Side-chain replacements in a minibinder against GemA

The target was the regulatory protein GemA from Desulfuromonadales, or possibly one domain of it. The site comprised several helices and neighbouring loops, where nonpolar side chains lay among many charged ones. The starting design was a 94-residue helical minibinder. All structures and binding changes described here were computed, and none was measured.

Target sequence: MATKKQIKLIHVVKGALNLDDDAYRDILATYGASSSKDLTPFKAAKLLADLEHKAEAAGVWKRRGAPGGKGKRPHNIEAGRYGRAAQLAKIEALLTVGGKPWGYADALAQRICKVDKVAWVPDDELYKLITALRKQAVREGWDLSGE

Starting binder sequence: SRRRFRRLARKLKEVLGSLGDSVIDLLEDEDVDGVIEFFLEYLEDEDDEEEKEKVLELAKEVAEYMLRNFGFLSDSQREKLRKFREKIEELMNQ

(1) Against the starting design, E to K at position 41 was predicted to leave a poorer binder. In the binder's third helix, E41 had hydrogen-bonded to target T40, packed against T40 and F42, and formed a salt bridge with K43. The mutant could not be placed reliably and was discarded. Lysine would presumably bring a like charge to K43.

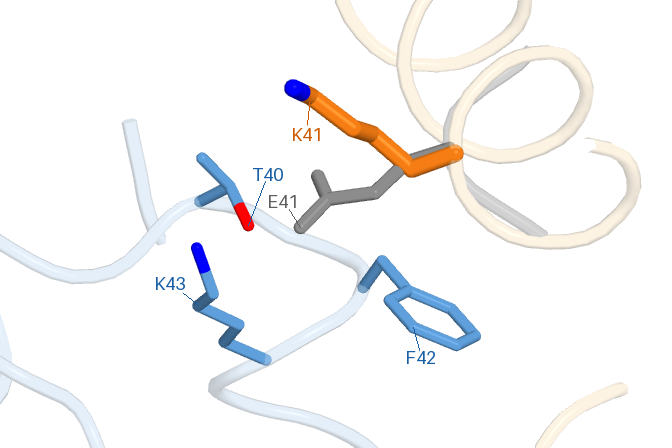
E to K at position 41, laid onto the earlier pose by target T40, F42 and K43, with the old side chain gray, the new one orange and target residues blue. Each close-up shows one of several predicted models, with close polar atoms joined by dashes; a bond that most other predictions lack is treated as absent in the text.

(2) L to F at position 26 made the binder hold the target more tightly in the model. From the second helix, leucine had only grazed target T3 and P41, whereas phenylalanine packed against both and against Q6, probably because its larger ring spanned the gap. The pose shifted, adding a hydrogen bond from binder S18 to target R63 and a salt bridge from binder D29 to target K5, although binder D21 approached the like-charged target E52. This mutant became the best design so far.

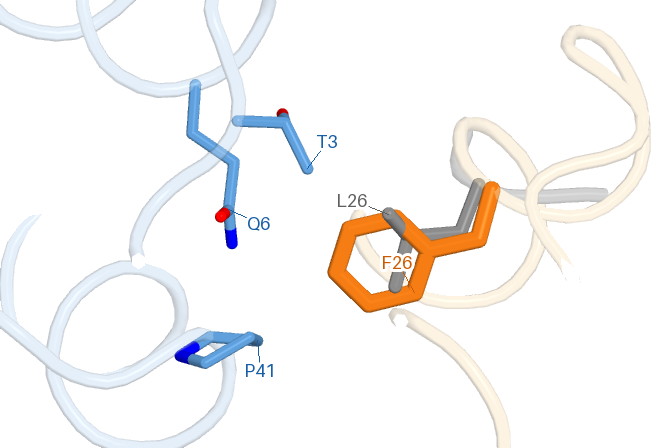
L to F at position 26 by target T3, Q6 and P41, with the old binder laid onto the new pose.

(3) The mutant with E to D at position 41 was classed as reducing predicted affinity and was set aside. No dependable pose emerged. Aspartate keeps the negative charge but is one methylene shorter, so it may have been unable to reach target T40 and K43 as glutamate had.

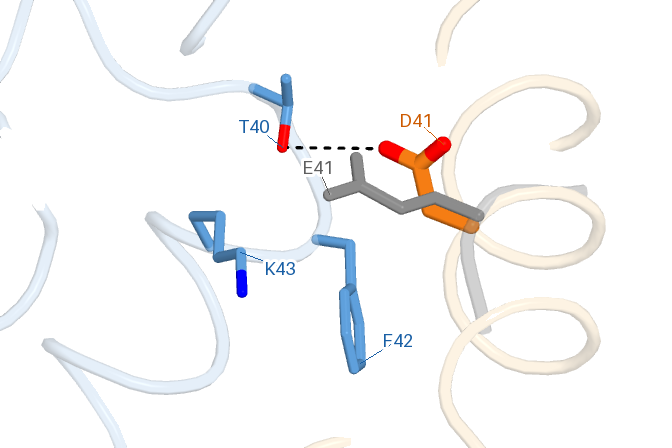
E to D at position 41 beside target T40, F42 and K43.

(4) With Y to I at position 42, computed target engagement fell below that of the best design so far. Binder Y42, in the third helix, had packed against target F42, while the mutant's placement was uncertain. A shorter, branched side chain probably substituted poorly for contact between aromatic rings, and tyrosine was retained.

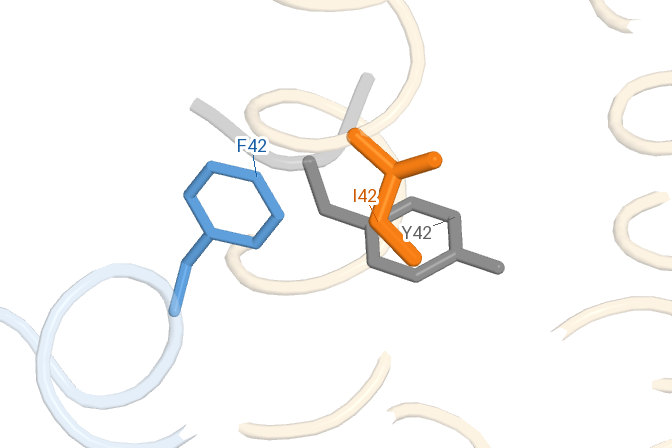
Y to I at binder position 42 beside target F42.

(5) Taken on its own, L to Q at position 19 appeared to disfavor binding in the model. In the second helix, leucine had rested on target A45 and K46, but glutamine kept only the K46 contact. Its polar amide was probably ill suited to the methyl group of A45, and the replacement was dropped.

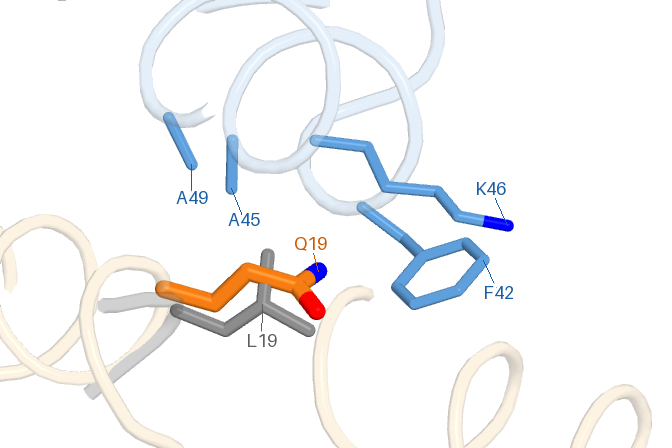
L to Q at position 19 near target F42, A45, K46 and A49.

(6) Carrying E to V at position 41, the binder was predicted to interact far more weakly than the best design so far. The mutant had no trustworthy pose and was rejected. Short and nonpolar, valine could supply neither the hydrogen bond to target T40 nor the salt bridge with K43, which plausibly contributed to the loss.

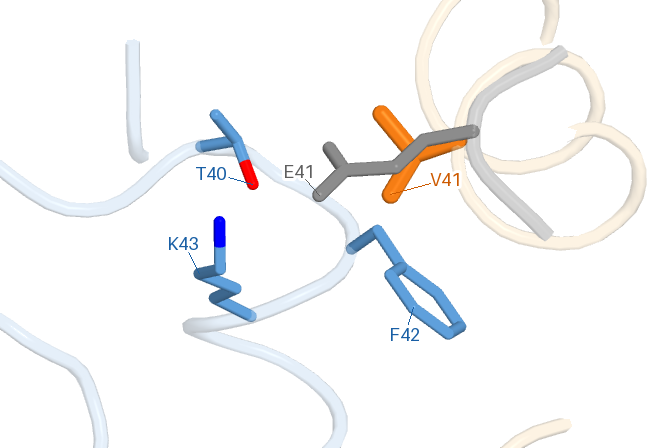
E to V at position 41, laid onto the earlier pose by target T40, F42 and K43.

(7) Against the best design so far, E to Q at position 41 was expected to leave a much poorer binder. Its position on the target was unresolved, and glutamate stayed. Glutamine has nearly the same shape and can form hydrogen bonds, but cannot make a salt bridge with target K43. Together with the aspartate mutant, this suggested that both charge and length mattered.

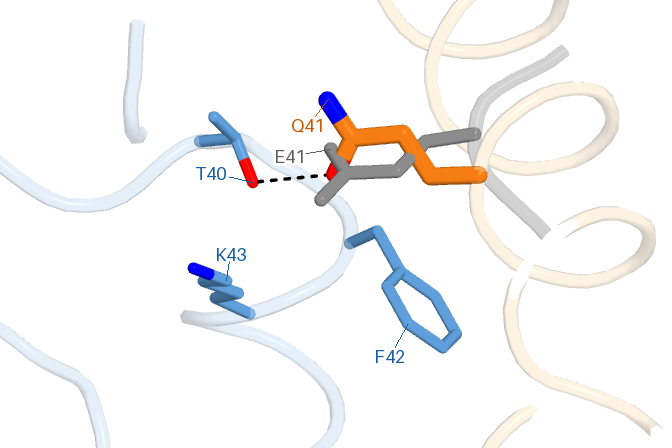
E to Q at position 41 beside target T40, F42 and K43.

(8) G to A at position 34 made the binder grip the target far more tightly in the model. Glycine, in the third helix, had scarcely met target P41, whereas alanine packed against it. The added methyl group probably filled a small space and may also have steadied the helix. As the pose shifted, binder D21 gained a salt bridge with target R64, and binder D29 lost its bridge with target K5. The mutant was carried forward.

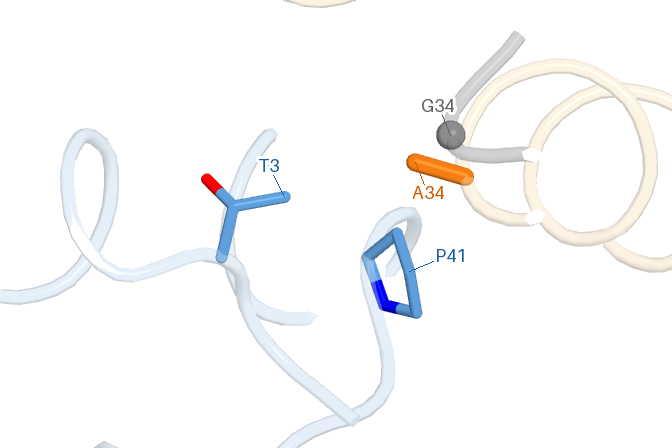
G to A at position 34 beside target T3 and P41.

(9) The mutant combining L to F at position 19, D to L at position 29 and E to Y at position 37 was classed as greatly reducing predicted affinity. Previously, binder L19 had packed on target A45 and K46, D29 had brushed K5, and E37, in the third helix, had packed on P41 and hydrogen-bonded to the M1 backbone. The mutant gave no reliable pose and was abandoned. Crowding or lost polar contacts might have been responsible, but no single replacement could be blamed.

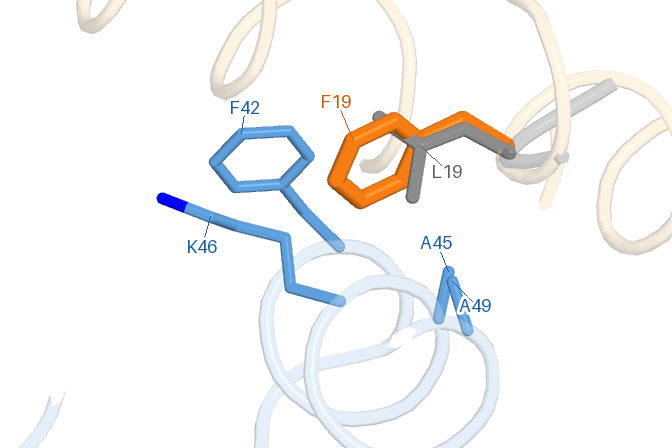
L to F at position 19, laid onto the earlier pose by target F42, A45, K46 and A49.

(10) With E to M at position 41, computed engagement fell far below that of the best design so far. Methionine still packed on target F42 but lost the contacts with T40 and K43. In the shifted pose, binder A9 and I24 met target P67, while binder E37 lost its hydrogen bond to target M1. Nonpolar packing apparently could not replace the polar contacts, and the mutant was discarded.

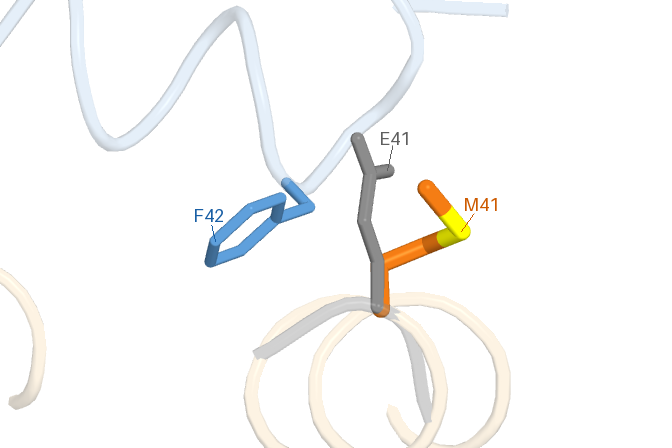
E to M at position 41 by target F42, with the old binder laid onto the new pose.

(11) By itself, K to R at position 13 appeared neutral for predicted binding. Lysine, in the first helix, had hydrogen-bonded to the backbone of target R64, whereas arginine only skimmed R64 and G65. The pose moved and restored the salt bridge between binder D29 and target K5, perhaps offsetting that loss. The replacement was not kept.

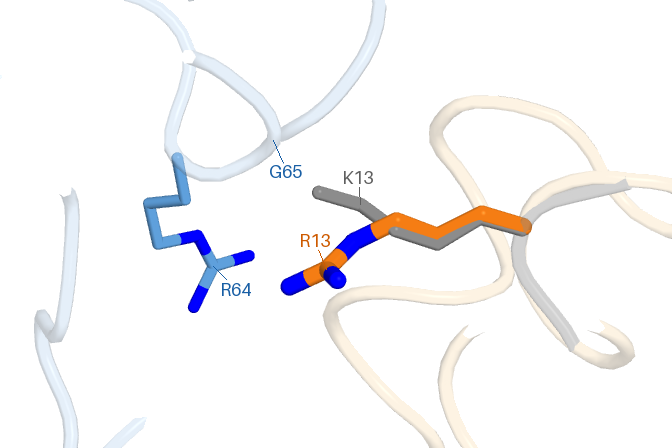
K to R at position 13 by target R64 and G65, with the old binder laid onto the new pose.

(12) Carrying K to E at position 13, S to E at position 18 and D to L at position 25, the binder was predicted to interact more strongly than the best design so far. E13 exchanged the hydrogen bond to the target R64 backbone for a salt bridge with R63. In the second helix, E18 gave up serine's hydrogen bond to R63, packed on R63 and P74, and made a backbone-to-backbone hydrogen bond with K72, despite nearing the negative E56. In the same helix, L25 lost aspartate's salt bridges with K5 and R64 and only lightly touched L9 and R64. As the pose shifted, binder D21 switched its salt bridge from R64 to R63, binder E28 paired with R64, and binder S22 hydrogen-bonded to Q6. Acidic groups around the target's arginines plausibly helped, although the individual contributions were not separated. All three replacements were carried forward.

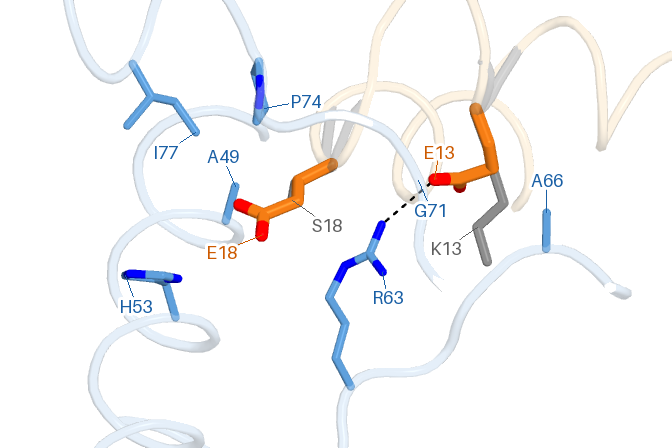
S to E at position 18 and K to E at position 13 near target H53, R63, P74 and I77, with the old binder laid onto the new pose.

(13) Against the best design so far, E to R at position 13 was predicted to leave a poorer binder. The salt bridge with target R63 disappeared, the pose shifted, and arginine made only glancing contact with R64. In this background, a negative charge seemed to suit the target's basic loop better than a positive one, and E13 was retained.

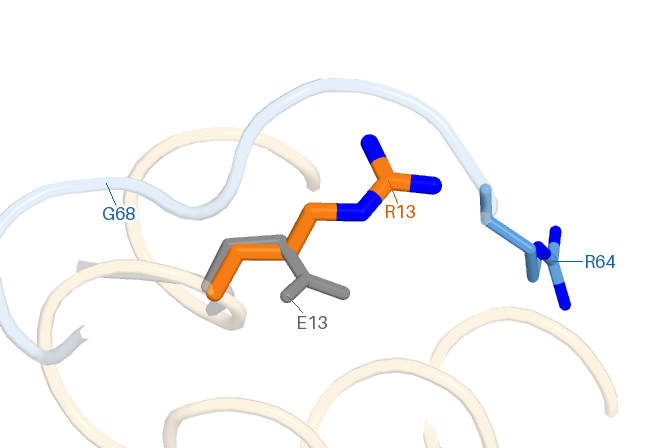
E to R at position 13 by target R64 and G68, with the old binder laid onto the new pose.

(14) R to N at position 6 left the binder holding the target about as tightly as before in the model. Neither side chain made a lasting target contact from this first-helix position, which probably explained the result. Binder E18 gained packing on target I77 without evident benefit, and the replacement was not adopted.

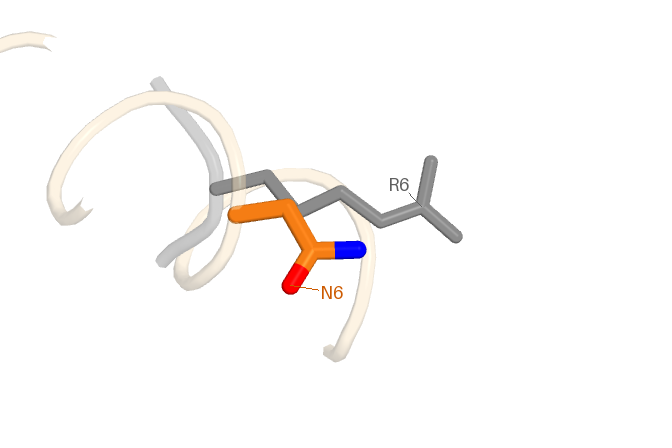
R to N at position 6, with no target residue close enough to be drawn.

(15) The mutant with D to E at position 45 was classed as roughly neutral in predicted affinity. Both acids packed on target F42 from the third helix. The longer glutamate added a salt bridge with target K43, and binder E18 gained contact with target A49. These new contacts did not explain the unchanged outcome, and aspartate was kept.

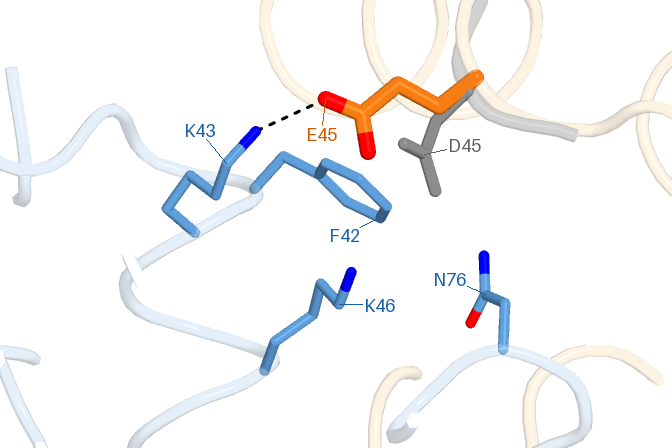
D to E at position 45 near target F42, K43, K46 and N76.

The best design overall was the mutant from paragraph 12, which had a confidently modelled interface and was predicted to bind far better than the starting design. It carried K to E at position 13, S to E at position 18, D to L at position 25, L to F at position 26 and G to A at position 34.

Final binder sequence: SRRRFRRLARKLEEVLGELGDSVILFLEDEDVDAVIEFFLEYLEDEDDEEEKEKVLELAKEVAEYMLRNFGFLSDSQREKLRKFREKIEELMNQ

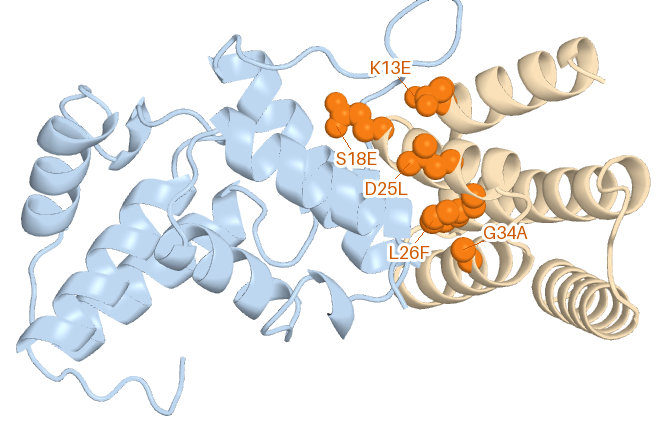
The whole final complex, with the target pale blue, the binder pale orange and side chains that differ from the start shown as orange spheres.

Overall, the predictions favored close nonpolar packing bordered by acidic side chains. On the binder, that meant phenylalanine at position 26 and alanine at position 34 against target P41, leucine at position 19 against target A45 and K46, and tyrosine at position 42 against target F42, where binder F38 also packed. Position 41 called for glutamate, with the charge and reach to engage target T40 and K43. Glutamate at position 13 suited target R63, while binder D21, E28 and D29 paired with target R63, R64 and K5, respectively. E18 and L25 were supported only as part of a combination, and positions 6 and 45 tolerated the replacements tried. The predictions argued against every tested substitute for E41, glutamine at position 19, isoleucine at position 42, arginine in place of E13, and the combination of F19, L29 and Y37.